# A helical minibinder against a bacterial lipocalin-like protein

A phenylalanine presented its aromatic ring on a strand of the target, a bacterial lipocalin-like domain-containing protein. The site also included a valine, a tyrosine, a lysine, an arginine and neighboring loops. Structures and outcomes alike were computed, by modelling each interface and scoring it, and none was measured.

Target sequence: MAVLQYSRAEDQAVIDVVSDTPDALDPTSLLGTWMNTNGASGGMAKVILTLKDGALTVRVIGADEPEPHDWGEITAAVYAKSVDSKDGMAFSATYDFGFMATHLQANVKQGVLVIASFTRFKDDSGRANYFVREFFYQP

Starting binder, 90 residues: SSPKEVRRMLKKAVEAGEPFLVKLKEKIAEGVSVNEIRAMVLGFMDKYLNGDLAPYSEEATILVENSNDVNEQYDIAEKVYLRLKEVYAQ

Backbone model:
Amino acid sequence: MAVLQYSRAEDQAVIDVVSDTPDALDPTSLLGTWMNTNGASGGMAKVILTLKDGALTVRVIGADEPEPHDWGEITAAVYAKSVDSKDGMAFSATYDFGFMATHLQANVKQGVLVIASFTRFKDDSGRANYFVREFFYQP
Amino acid sequence: SSPKEVRRMLKKAVEAGEPFLVKLKEKIAEGVSVNEIRAMVLGFMDKYLNGDLAPYSEEATILVENSNDVNEQYDIAEKVYLRLKEVYAQ
């Protein structure tokens, strides 16, 4: 079986942790279409968060030229602020493009979605791994 | 960070701050939502006022997060910028 994974270094576990929303968490505050405040960003132009079959689904539209690039849908793990909260207000997810992987960690506060993204290159290109933190709003 | 590095960070923040305030004013005039303005201000402070410069934005971050008035958010950002200019001029 497989496992894709991801990559081995992470494991699968696998799933990181959790690839779907736990029964007790309500992801309503995450749902919707989120636009990047930086129109000149070379990374994520738009992030769409939806609930499909009980799991939070992430779809990033990249800010590529000549036109936006759809990264596709992946499942995210949802988190609350504390063990006592049922408000799913944060998520994590990993896109694996083969030659690189981008891990997202995000949270919502006061109508703003903040996404920390961590990109690792898995090819022999010599490109450095990097980190970007971007701020999104719902139109 | 060394004092020299801190001063370079401060210079970058001051140089970016004026055009940022101009852009913020333009967005307010366009009628964009308070959430968009809040995200813009938080994003600027996160990018330029982190690490050793975080004390310059700590109070402002709380104020911006809790403000629902775009003009108040602009005033908070402007106050931070003017403080940075003052410190950099020393």

The binder faced the site mainly with its second helix, aided by its third. Every substitution was made in the binder, and each variant was built from the best design so far and compared with it.

## 1. Position 65

The first variant had alanine in place of Glu65, a third-helix residue that lay against the target's Lys109 and formed a salt bridge with it. The substitution was computed to be highly unfavorable and was dropped. The model no longer placed the binder with confidence, probably because a methyl group offers the lysine neither reach nor an opposite charge.

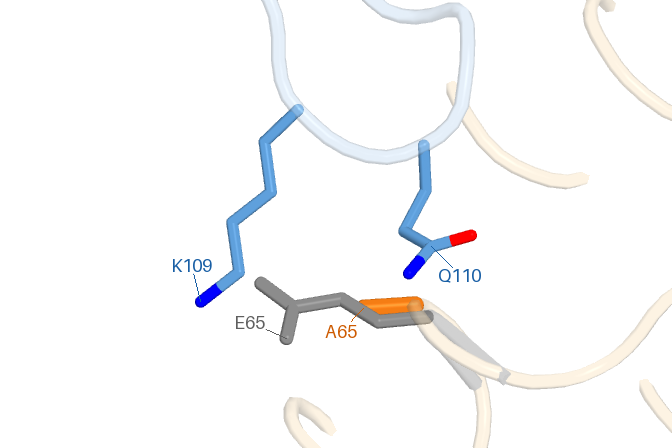
Alanine in place of Glu65 near Lys109 and Gln110, with the old side chain gray, the new one orange and target residues blue. In every panel, a dashed line is a polar contact in that particular model; only those that persist from model to model count as bonds in the text.

## 2. Positions 42 and 65

Threonine in place of Leu42, which rested on the target's Phe135, came with isoleucine in place of Glu65, the partner of its Lys109. The pair ranked far worse and was set aside. No reliable binding geometry emerged. Threonine offers an aromatic ring less nonpolar surface, and isoleucine cannot form a salt bridge, but their effects could not be separated.

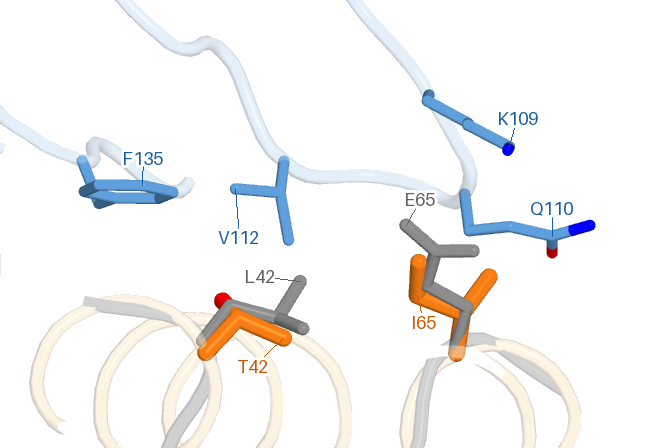
Threonine in place of Leu42 and isoleucine in place of Glu65, overlaid on the earlier pose near the target's Phe135 and Lys109.

## 3. Position 66

Threonine was tried in place of Asn66, which only grazed the target's Gln110 from the third helix. The score was essentially unchanged, and asparagine stayed. Threonine made no lasting contact, suggesting that the original touch had contributed little.

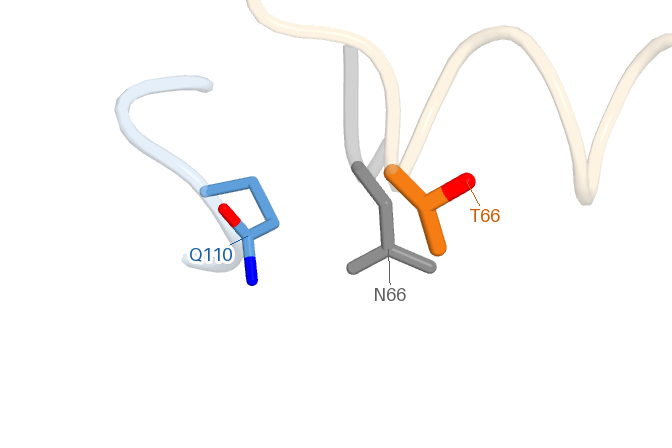
Threonine in place of Asn66, with the target's Gln110.

## 4. Position 36

This variant carried leucine in place of Glu36, a second-helix residue lying against the target's Tyr137. It was plainly inferior by the score and was not kept. The binder's placement became uncertain. Leucine often suits aromatic neighbors, but a tyrosine also bears a hydroxyl, and this spot may have preferred a polar tip.

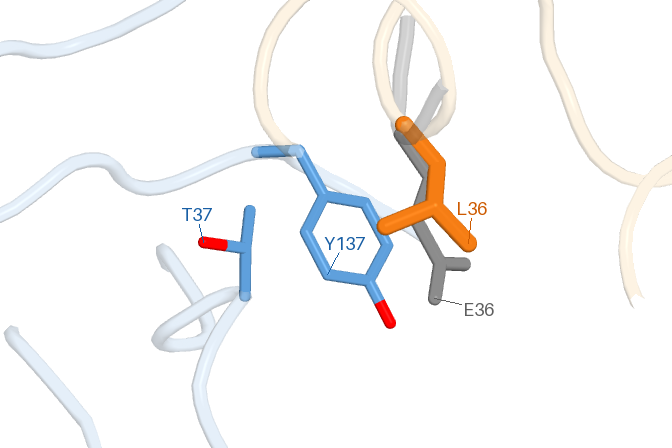
Leucine in place of Glu36, beside the target's Tyr137 and Thr37.

## 5. Position 35

Isoleucine was introduced in place of Asn35, which sat against Gly111 in a target loop. The substitution was predicted to diminish binding, so asparagine remained. Isoleucine still touched the glycine, leaving the loss unexplained by the contacts. A branched, nonpolar group may have been a poorer match for the loop's backbone.

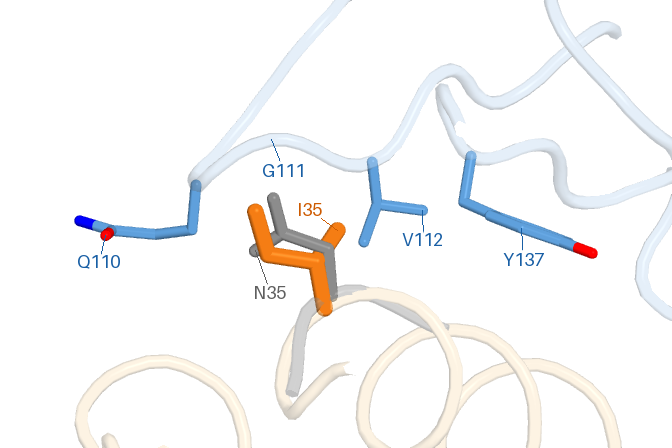
Isoleucine in place of Asn35, near the target's Gln110, Gly111 and Val112.

## 6. Position 38

Next came lysine in place of Arg38, which hydrogen-bonded to the backbone of the target's Gln110 and leaned on its Val112. The variant ranked about level, and arginine was retained. Lysine preserved both interactions, while the binder's Asn66 gained a hydrogen bond to Gln110 with no net benefit. Either long, flexible donor apparently served.

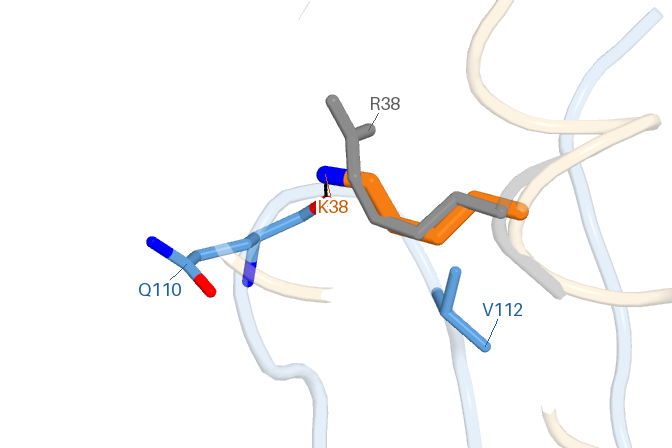
Lysine in place of Arg38, with the target's Gln110 and Val112.

## 7. Positions 36 and 75

Arginine in place of Glu36, the neighbor of the target's Tyr137, was combined with glutamate in place of Asp75, a fourth-helix residue without stable target contact. The combination was computed to be favorable and became the best design so far. Arg36 kept the packing against Tyr137 and added a hydrogen bond to it, while Glu75 stayed clear of the target. That bond was a plausible cause, although neither substitution was tested alone.

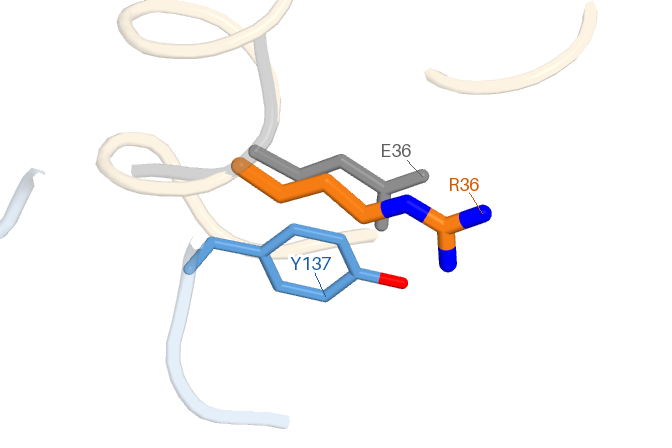
Arginine in place of Glu36, beside the target's Tyr137.

## 8. Position 65

Serine was put in place of Glu65, the salt-bridge partner of the target's Lys109. Predicted binding diminished sharply, and the variant was discarded. The model found no dependable arrangement. Serine is polar but short and neutral, so together with the alanine result this pointed to a need for glutamate's charge, its length or both.

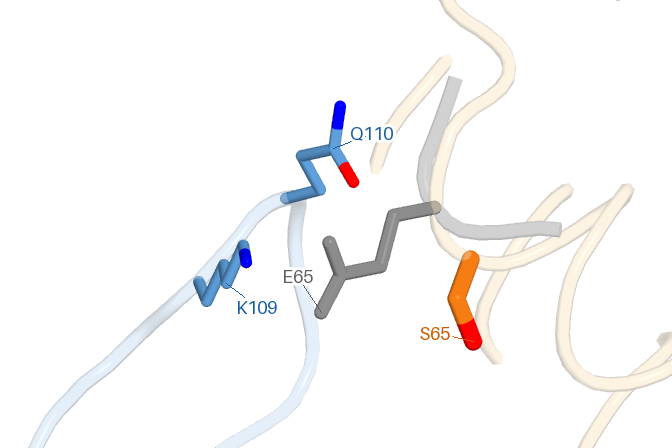
Serine in place of Glu65, near the target's Lys109 and Gln110.

## 9. Position 35

Tyrosine in place of Asn35 changed the residue facing the target's Gly111. This ranked far worse and was not adopted. The binder lost its well-defined placement. A glycine lets a partner approach closely, which may have left little room for a ring; both replacements tried here were bulkier and less polar than asparagine.

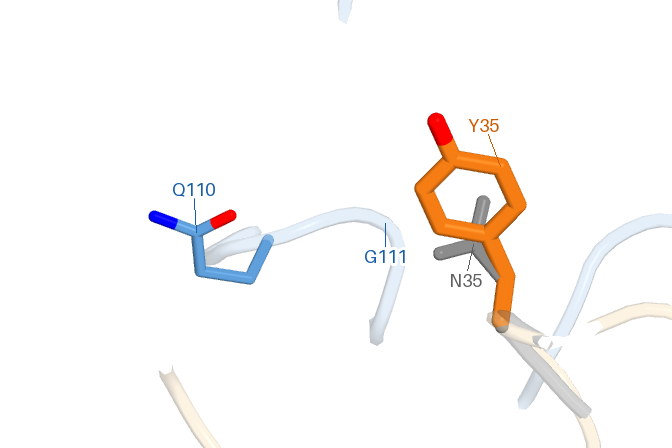
Tyrosine in place of Asn35, overlaid on the earlier pose by the target's Gln110 and Gly111.

## 10. Position 47

Arginine was tried in place of Lys47, which lay on the second helix without consistently reaching the target. The variant was superior by the score and became the best design so far. Arg47 settled against Asn38 in a target loop. Since the charge was unchanged, its longer reach and broad, flat tip probably accounted for the gain.

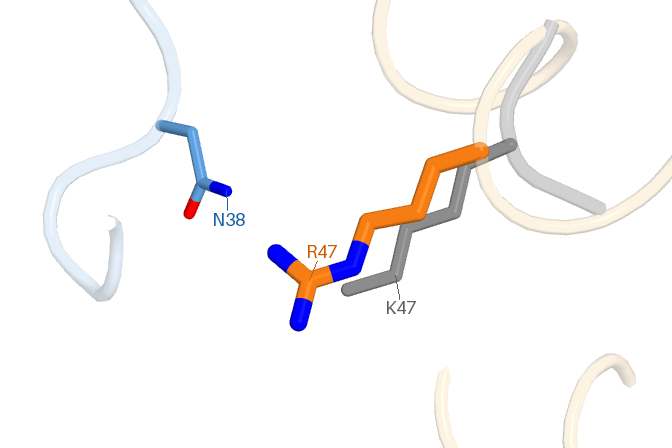
Arginine in place of Lys47, with the target's Asn38.

## 11. Positions 39 and 47

Valine in place of Ala39, which nestled against the target's Val112, accompanied leucine in place of Arg47, which touched the target's Asn38. Together they were computed to be strongly unfavorable, and neither was kept. The modelled complex was unreliable. Valine may have crowded its neighbors, or leucine may have fallen short of the loop; the variant could not distinguish these explanations.

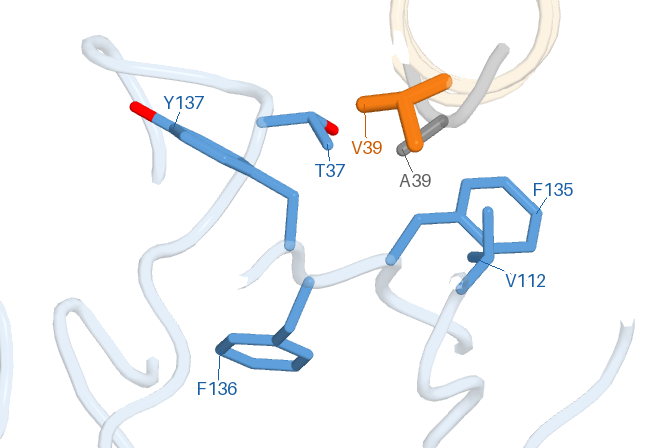
Valine in place of Ala39, among the target's Val112, Phe135, Phe136 and Tyr137.

## 12. Position 73

This variant had methionine in place of Gln73, a fourth-helix residue with no regular target contact. The computed effect was neutral, and glutamine stayed. Methionine did not engage the target either, so its nonpolar character presumably had nothing there to act on.

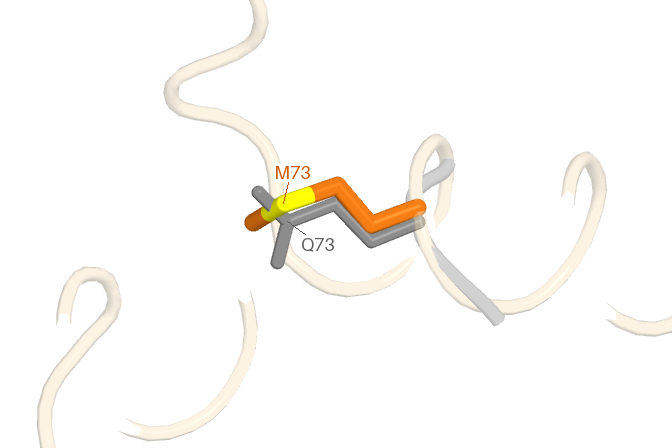
Methionine in place of Gln73, with no target residue near enough to draw.

## 13. Position 79

Arginine in place of Lys79 altered another fourth-helix residue lacking persistent target contact. Predicted binding hardly moved, and lysine was retained. The arginine found no partner on the target, which probably explained why the exchange that helped at position 47 did nothing here.

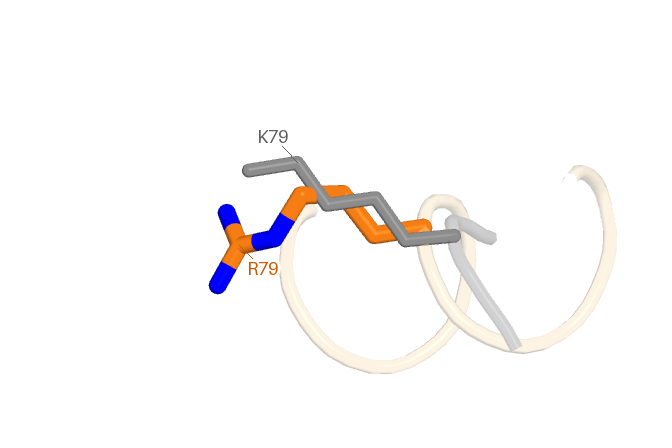
Arginine in place of Lys79, with no target residue within drawing range.

## 14. Position 39

Asparagine was introduced in place of Ala39, whose methyl group met the target's Val112. The variant was far inferior by the score and was dropped. Its position on the target was unresolved. The amide probably needed more room than was available, and burying it beside a valine would also cost hydrogen bonds to water.

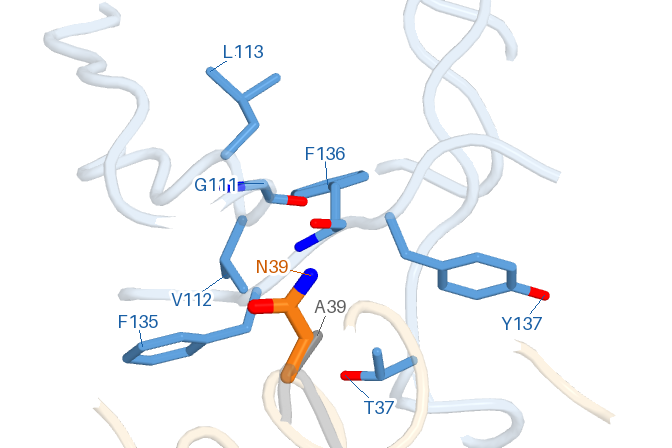
Asparagine in place of Ala39, overlaid on the earlier pose near the target's Val112, Phe135 and Tyr137.

## 15. Position 39

Glutamate in place of Ala39 put a charge at the same contact with the target's Val112. It was predicted to diminish binding greatly, so alanine stayed. Again no trustworthy complex appeared. Extra bulk was a likely cause, perhaps compounded by the cost of stripping water from a carboxylate.

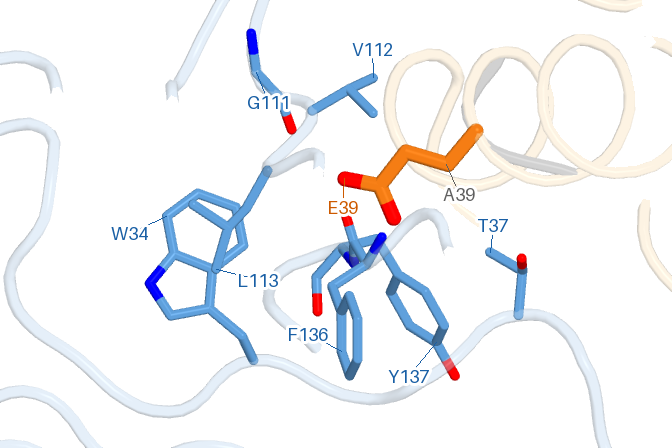
Glutamate in place of Ala39, overlaid on the earlier pose near the target's Trp34, Val112 and Tyr137.

## 16. Positions 42 and 46

Serine in place of Leu42 was paired with leucine in place of Asp46. Both original residues touched the target's Phe135, and the aspartate also formed a salt bridge with its Arg133. The variant ranked much worse and was set aside. The model could not settle on a binding mode. Lost nonpolar cover for the ring, the lost charge pair or both could have been responsible.

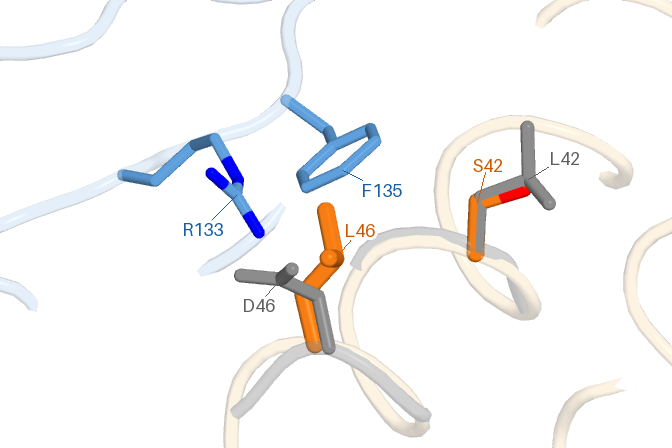
Serine in place of Leu42 and leucine in place of Asp46, overlaid on the earlier pose by the target's Arg133 and Phe135.

## 17. Position 39

Leucine in place of Ala39 offered the target's Val112 a larger nonpolar partner. This was computed to be very unfavorable and was not carried forward. The binder again lacked a convincing placement. Because nonpolar, polar and charged replacements had all fared badly, size seemed the common problem: the helix probably lay too close to the target for anything much beyond a methyl group.

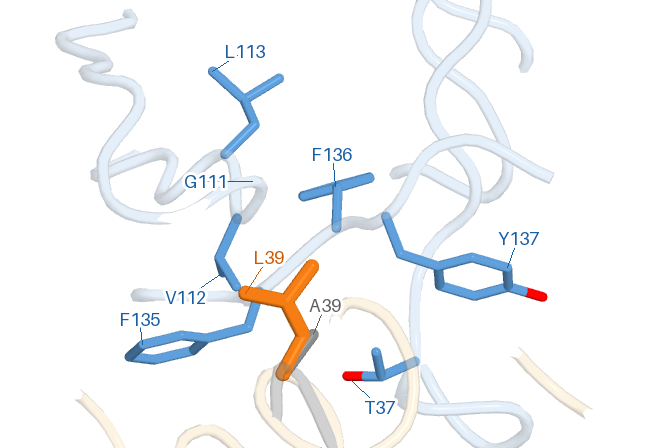
Leucine in place of Ala39, overlaid on the earlier pose near the target's Val112, Phe135 and Tyr137.

## 18. Position 38

Tryptophan was tried in place of Arg38, which lay across the target's Gln110 and Val112 and hydrogen-bonded to the glutamine's backbone. By the score it was far inferior, and arginine remained. No credible docking resulted. Unlike lysine, the rigid, uncharged indole probably could not bring a donor to that backbone without crowding the loop.

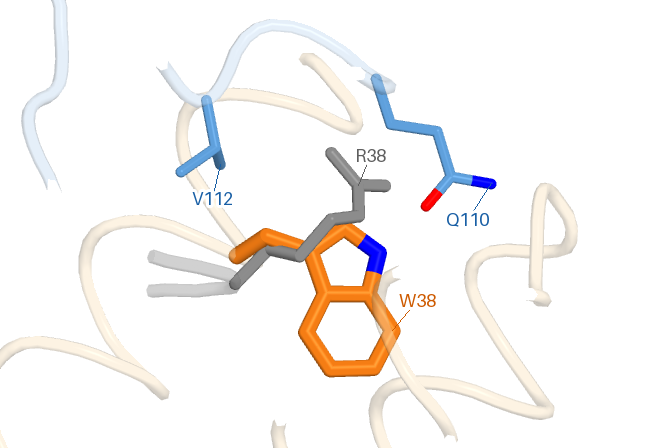
Tryptophan in place of Arg38, with the target's Gln110 and Val112.

## 19. Position 48

Asparagine was put in place of Tyr48, a second-helix residue with no sustained target contact. The substitution was predicted to boost binding and was kept. Asn48 did not engage the target either, so the contacts offered no explanation. An indirect effect on the binder's own structure was possible.

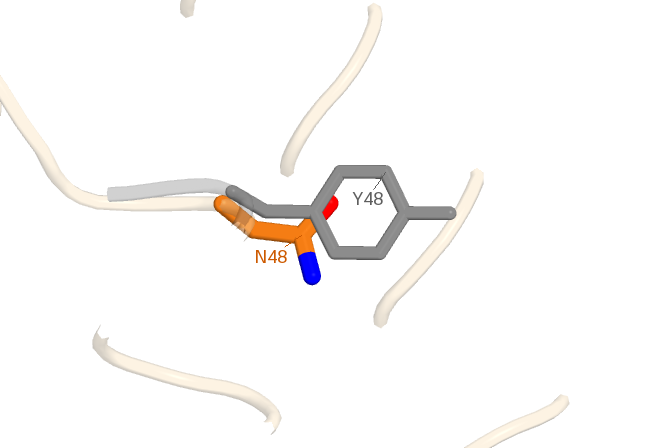
Asparagine in place of Tyr48, with no target residue close enough to show.

## The resulting design

Variant 19 was the best overall, carrying Arg36, Arg47, Asn48 and Glu75. It ranked far better than the starting binder, and its interface was modelled with confidence.

Final sequence: SSPKEVRRMLKKAVEAGEPFLVKLKEKIAEGVSVNRIRAMVLGFMDRNLNGDLAPYSEEATILVENSNDVNEQYEIAEKVYLRLKEVYAQ

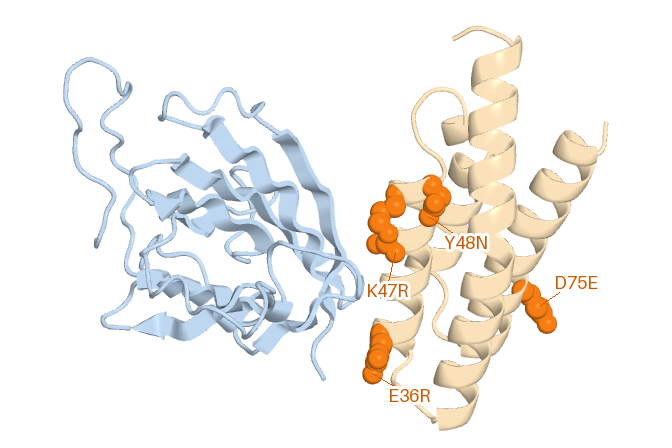
The whole final complex, with the target pale blue, the binder pale orange and the side chains that differ from the start as orange spheres.

## What the predictions favored

On the binder's third helix, the predictions favored glutamate at position 65, opposite the target's Lys109. On the second, they favored alanine at 39 against the target's Val112, a compact polar asparagine at 35 beside its Gly111, and arginine or lysine at 38 to bond with the backbone of its Gln110.

Arginine was also preferred at binder position 47, reaching the target's Asn38, and probably at 36, bonding to its Tyr137. The binder's nonpolar Leu42 on the target's Phe135 and acidic Asp46 opposite its Arg133 appeared worth keeping, though neither was changed alone. The binder's Met40 met the target's Thr37 but was never varied. Asparagine at binder position 48 was favored for reasons the contacts did not reveal.

The changes to avoid, by these predictions, were removing the carboxylate at binder position 65, enlarging 39, putting large aromatic rings at 35 or 38, and using isoleucine at 35 or leucine at 36.